# Designing a nanobody against a STAS/SEC14 domain: a trial-by-trial account

The target is a STAS/SEC14 domain-containing protein from Roseimicrobium; the sequence used may be one domain of it. The binder is a nanobody, numbered here sequentially along its chain. None of what follows has been checked at the bench: the structures and the outcomes alike are computed predictions.

Target: MQCPALEHGELAFNATRAFYRPRGIISPCLLVDLLCYVLQDVRARGRKEVLLNLTGISGFDSPDAEFRRWAVKRWARAANGEMRVALVLNPEYICPERSGMVTAAQEGLHAHVTSDEHEALEWLDVWRSML

Starting design: QVQLVESGGGLVQAGGSLRLSCAASGSIFRLNAMGWYRQAPGKQREVVATSMSDGGILYADSVKGRFTISRDNDKNTVDLQMNNLKPEDTADYYCRALRLSRSRRLENYWGQGTQVTVSS

The starting nanobody sits against the end of the target's chain, mainly a helix running from Glu122 to Met130, with His112 and His118 nearby. Binder residues Ala33, Tyr37 and Thr50 gather around target Met130, and Tyr37 also hydrogen-bonds to that residue's backbone. Met52 and Leu58, from CDR2, lie against target Trp127. Asp54 hydrogen-bonds to target His112 and Trp123. From CDR3, Arg96 reaches target Ser129, Leu98 touches Ser129 and Met130, Leu100 rests on Glu122, and Arg104 pairs with Glu122 and His118. This design is the first reference.

## 1. Asn32His and Arg104Tyr

Asn32, in CDR1, touches target Val126. Arg104, in CDR3, forms a salt bridge with target Glu122 and a hydrogen bond with His118. The trial replaces both.

The double variant comes out behind in the prediction, so the reference stays. The model does not place either new side chain reliably. Tyrosine has no positive charge to offer Glu122, which may contribute, but the two substitutions cannot be separated.

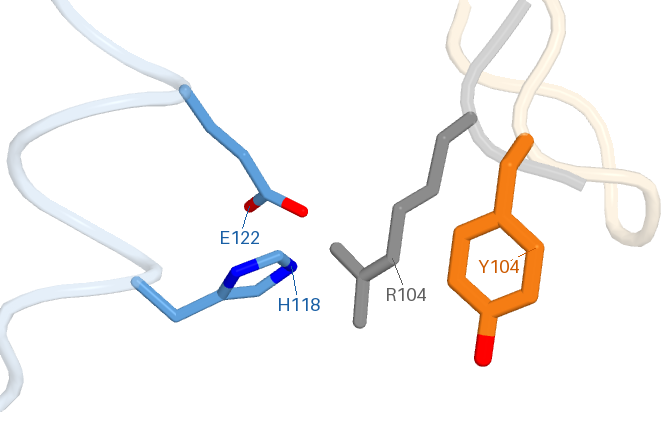
Arg104Tyr near target His118 and Glu122, laid onto the earlier design's pose: old side chain gray, new one orange, target residues blue. In every panel, a dashed line is a polar contact in that particular model; the description keeps to bonds found in a majority of the models.

## 2. Arg96Leu

Arg96, in CDR3, hydrogen-bonds to both the side chain and the backbone of target Ser129, and its long chain lies against Met130. Leucine is tried in its place.

The variant scores below the reference, which is kept. Leucine's position is uncertain in the model. It cannot hydrogen-bond through its side chain, so the loss of the links to Ser129 is a likely reason.

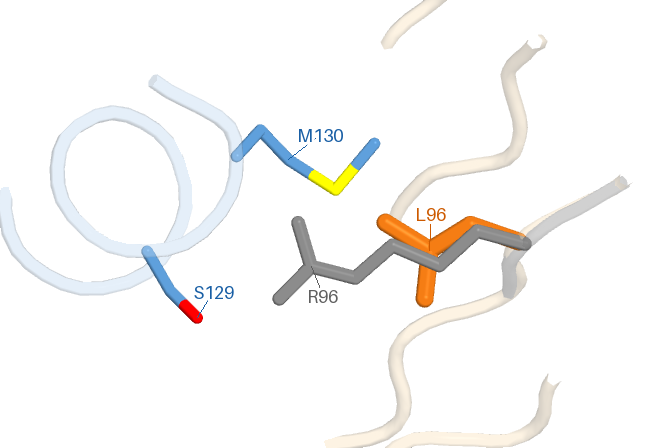
Arg96Leu beside target Ser129 and Met130, laid onto the earlier design's pose.

## 3. Leu100Val

Leu100, in CDR3, rests on target Glu122. Valine is also hydrophobic, but one carbon shorter.

The calculation strongly favors this substitution: the variant is far superior by the score and becomes the new reference. Val100 still touches Glu122, while neighboring Leu98 loses its contact with Ser129. The contacts alone do not account for so large a gain.

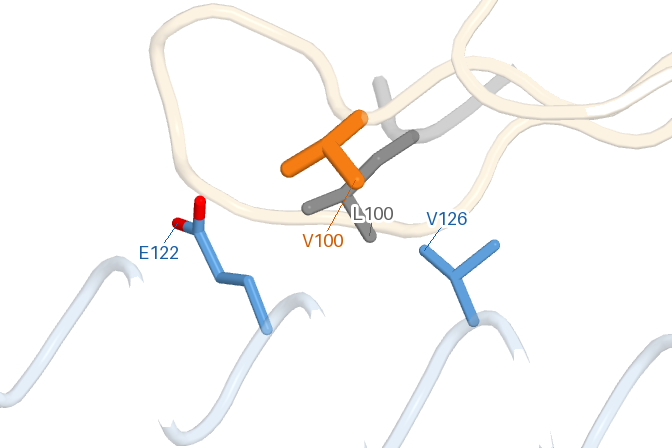
Leu100Val near target Glu122 and Val126.

## 4. Gly56Ile

Gly56, in CDR2, has no side chain and only grazes target Trp127. Isoleucine puts a bulky hydrophobic group there.

The variant is expected to be a weaker binder, and the reference is unchanged. Ile56 does gain contacts, with target His110 and Trp123, so more contact is not enough here. One possible reason is that isoleucine offers these partly polar neighbors no hydrogen bond.

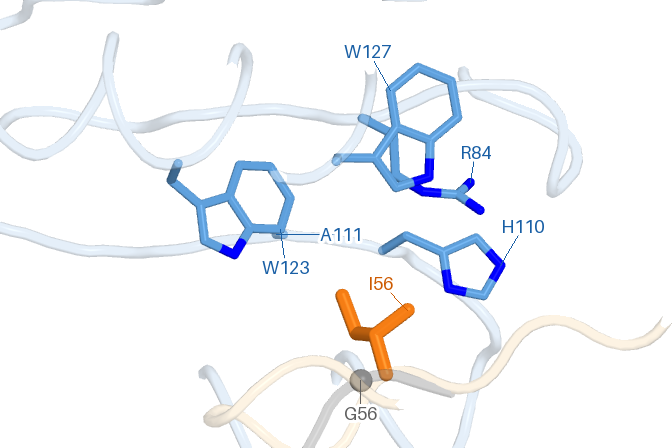
Gly56Ile among target residues Arg84, His110, Ala111, Trp123 and Trp127.

## 5. Arg96His

This trial returns to Arg96, still hydrogen-bonded to target Ser129 and in contact with Met130. Histidine is polar, but shorter than arginine and usually not fully charged.

It is strongly disfavored by the calculation, and the reference holds. The model gives no dependable placement for His96. Since leucine also fell behind here, the position seems to need arginine's combination of length and hydrogen-bonding ability, not polarity alone.

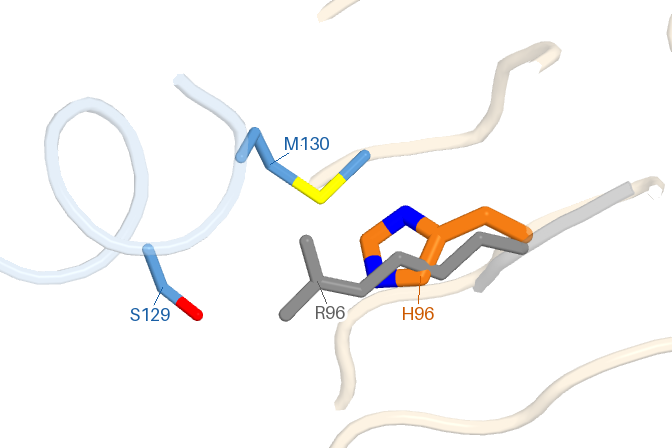
Arg96His beside target Ser129 and Met130, laid onto the earlier design's pose.

## 6. Asn32Gly and Val100Asp

Asn32 touches target Val126, and Val100 rests on target Glu122. Together, the substitutions strip away the first side chain and give the second a negative charge.

The pair comes out far behind in the prediction, leaving the reference in place. Neither new residue is positioned with confidence. An aspartate close to Glu122 would probably be repelled, like charge against like, though the loss of Asn32 may also matter.

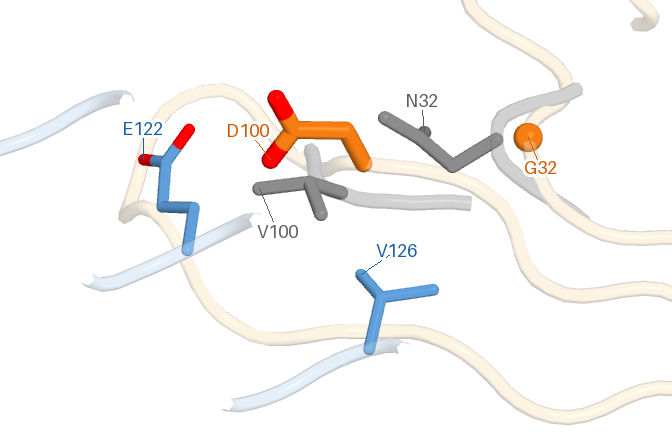
Asn32Gly and Val100Asp near target Glu122 and Val126, laid onto the earlier design's pose.

## 7. Leu58Ile and Leu98Tyr

Leu58, in CDR2, touches target Trp127 and Leu131. Leu98, in CDR3, now lies against target Val126 and Met130. The first change keeps a similar size and greasiness; the second introduces a large aromatic ring with a hydroxyl group.

The double variant scores far below the reference, which does not change. The model leaves both new side chains poorly defined. Tyrosine's extra bulk may be hard to fit among these hydrophobic residues, but no trial of either substitution alone is available at this point.

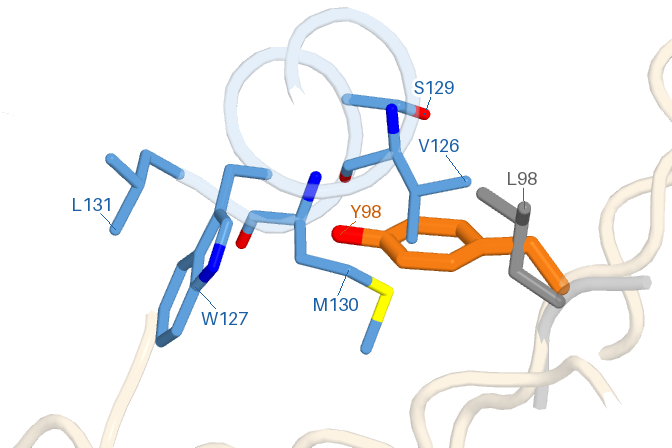
Leu98Tyr near target Val126, Trp127, Ser129, Met130 and Leu131, laid onto the earlier design's pose.

## 8. Met52Leu

Met52, in CDR2, reaches three target residues: Trp123, Val126 and Trp127. Leucine is hydrophobic too, but shorter and branched.

The variant is expected to be a much weaker binder, so the reference stands. Yet Leu52 touches the same three residues, and the contacts do not explain the drop.

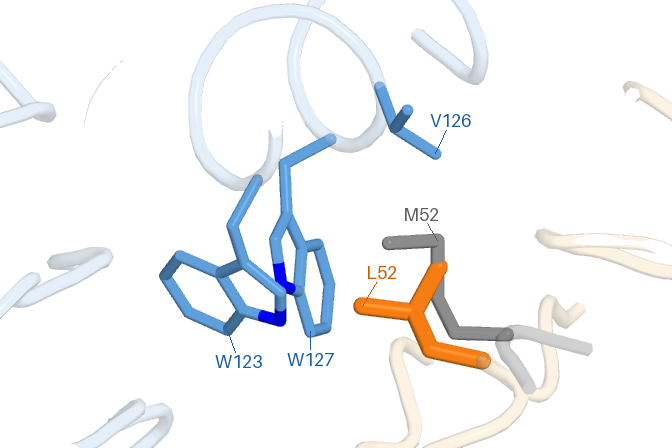
Met52Leu against target Trp123, Val126 and Trp127.

## 9. Met34Gly and Arg104Gly

Met34, in CDR1, lies at the fringe of the interface, just brushing target Met130. Arg104 lies against target His118 and forms a salt bridge with Glu122. Both become glycine.

By the score, the result is far inferior, and the reference remains. Neither glycine has a well-defined place in the model. Removing the charged side chain that pairs with Glu122 is a plausible cause, but the loss of Met34 could share the blame.

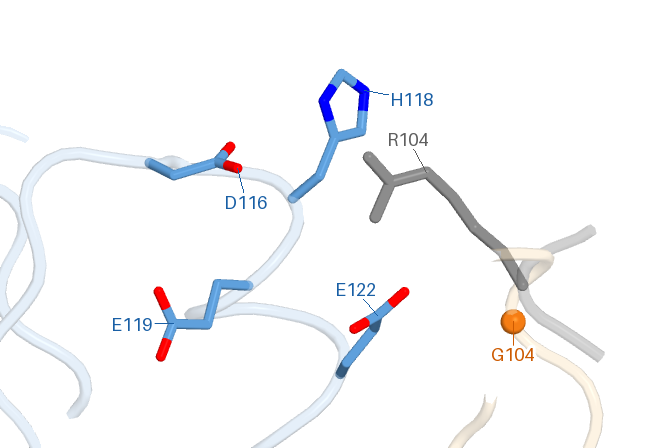
Arg104Gly near target Asp116, His118, Glu119 and Glu122.

## 10. Thr50Phe

Thr50, in CDR2, is a small residue touching target Trp127 and Met130. Phenylalanine offers a much larger, aromatic surface.

This variant comes out far ahead in the prediction and becomes the new reference. Phe50 keeps both contacts and adds target Leu131, while Leu58 gives up its own contact with Leu131. A likely reason is that a broad hydrophobic ring suits this greasy patch better than a small, partly polar side chain.

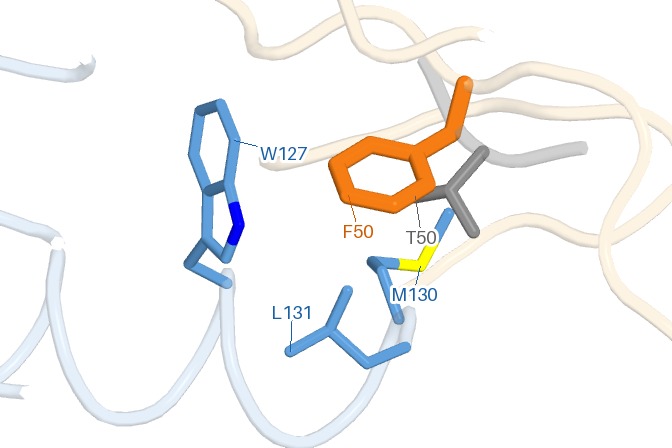
Thr50Phe against target Trp127, Met130 and Leu131.

## 11. Met52Thr

Met52 still spans target Trp123, Val126 and Trp127. Threonine is smaller and more polar.

The substitution is disfavored by the calculation, and the reference is kept. Thr52 holds on to Trp127 alone. Elsewhere, Asn32 gains a hydrogen bond to target Glu122 and Leu58 regains Leu131, but these do not make up the difference. Lost hydrophobic contact probably matters, although leucine kept every contact here and still fell far behind.

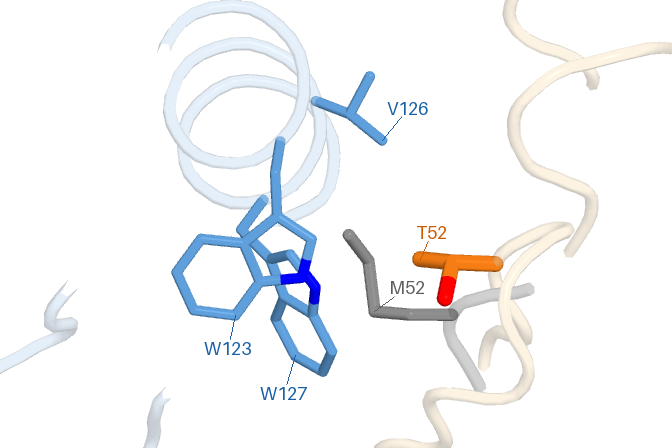
Met52Thr near target Trp123, Val126 and Trp127.

## 12. Phe50Trp

Phe50 now covers target Trp127, Met130 and Leu131. Tryptophan is aromatic as well, but larger.

The variant is far inferior by the score, and phenylalanine stays in the reference. Trp50 touches the same three residues, so the contact pattern gives no explanation. The extra size may fit less well.

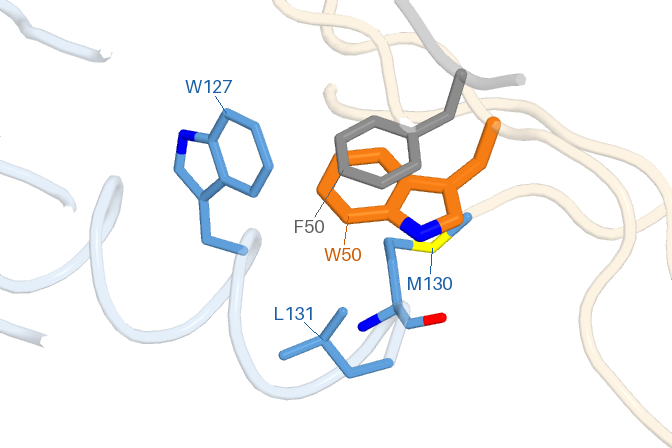
Phe50Trp against target Trp127, Met130 and Leu131.

## 13. Leu98Ile

Leu98 lies against target Val126 and Met130. Isoleucine has the same number of carbons, branched differently.

The calculation sees practically no difference, and the reference is retained. Ile98 keeps both contacts and adds Ser129, while Leu106 picks up Val126. The similar size and hydrophobicity of the two residues fit a neutral result.

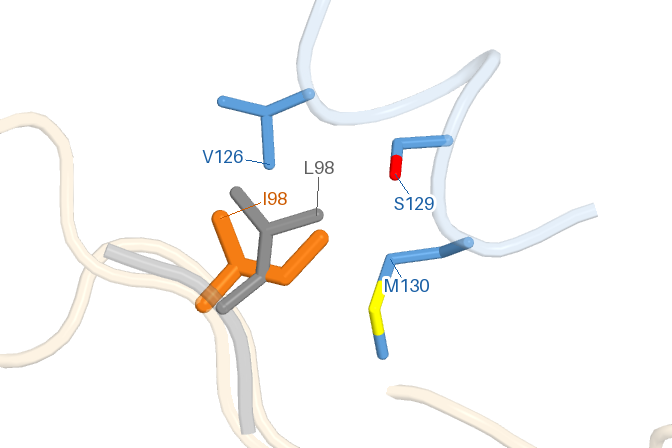
Leu98Ile near target Val126, Ser129 and Met130.

## 14. Gly35Asp and Asp54Gly

Gly35, in CDR1, comes only marginally close to target Met130. Asp54, in CDR2, hydrogen-bonds to target His112 and Trp123. The trial adds a charge at the first position and removes one at the second.

The pair is expected to bind far more weakly, and the reference does not move. Neither replacement is confidently placed. Glycine cannot supply Asp54's side-chain hydrogen bonds, and a charge near Met130 may also be unwelcome; the trial cannot tell these effects apart.

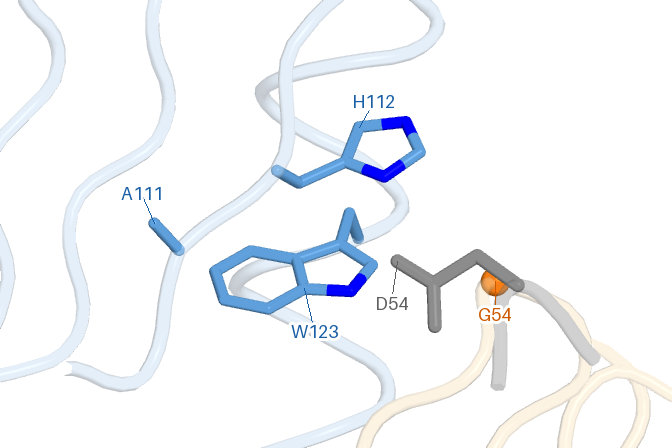
Asp54Gly near target Ala111, His112 and Trp123, laid onto the earlier design's pose.

## 15. Gly56Asn and Leu106Gln

Gly56 still makes only slight contact with target Trp127. Leu106, in CDR3, skims target Asp125, Val126 and Ser129. Both positions receive a polar side chain ending in an amide.

The double variant is superior by the score and becomes the new reference. Asn56 hydrogen-bonds to target His110 and to the backbone of Ala111, and touches Trp123 and Trp127. Gln106 hydrogen-bonds to Ser129. Asp54 gains contact with Met101, while Arg96 loses its bond to the Ser129 side chain. The new hydrogen bonds are a reasonable explanation, but the credit belongs to the pair.

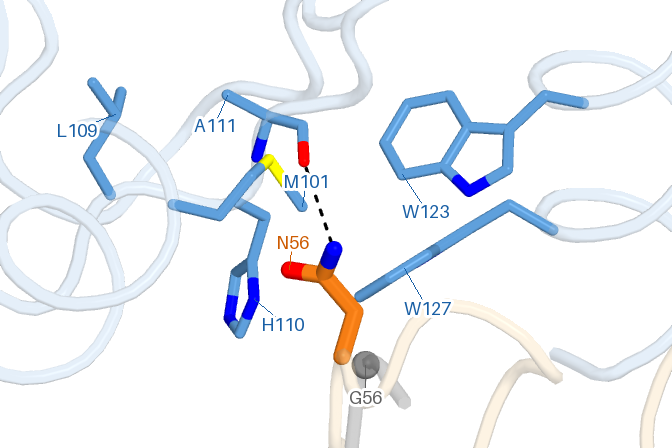
Gly56Asn near target Met101, Leu109, His110, Ala111, Trp123 and Trp127.

## The final design

The last reference is the overall best, predicted to be far stronger than the start. It carries Thr50Phe, Gly56Asn, Leu100Val and Leu106Gln, and its interface is modelled with confidence.

Final design: QVQLVESGGGLVQAGGSLRLSCAASGSIFRLNAMGWYRQAPGKQREVVAFSMSDGNILYADSVKGRFTISRDNDKNTVDLQMNNLKPEDTADYYCRALRVSRSRRQENYWGQGTQVTVSS

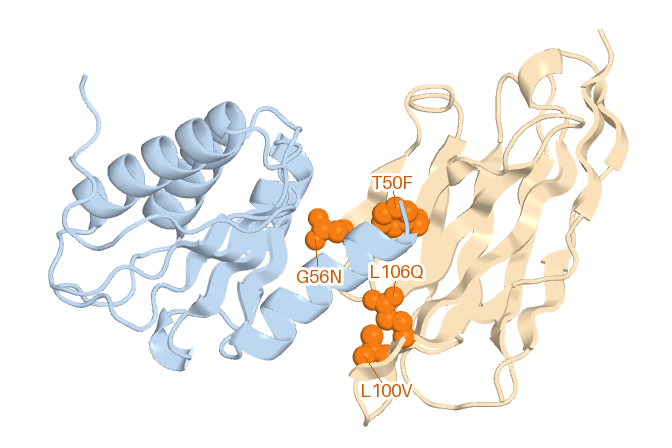
The whole final complex, target pale blue and binder pale orange, with the side chains that differ from the start as orange spheres.

## What this target wants from a binder

The predictions favor a hydrophobic core against target Val126, Trp127, Met130 and Leu131. Position 50 wants phenylalanine, with threonine too small and tryptophan unfavorable. Position 52 wants methionine; even leucine falls far behind. Position 98 accepts leucine or isoleucine, while tyrosine is doubtful, having been tried only alongside Leu58Ile.

Around that core, the predictions favor well-placed polar groups. Arginine at 96 is best kept for Ser129, as both replacements fell behind. Asparagine at 56 looks better than isoleucine, and glutamine at 106 looks useful, though these two gains arrived together. Asp54 appears worth keeping for His112 and Trp123, but its removal was never tested alone.

Near Glu122, valine at 100 is favored over leucine, and a negative charge is best avoided on simple electrostatic grounds. Arg104 is probably worth keeping, and Asn32 perhaps too, although each was changed only in company. The broader lesson is that added contact does not guarantee a better prediction: the kind of side chain, and how it fits, matters as well.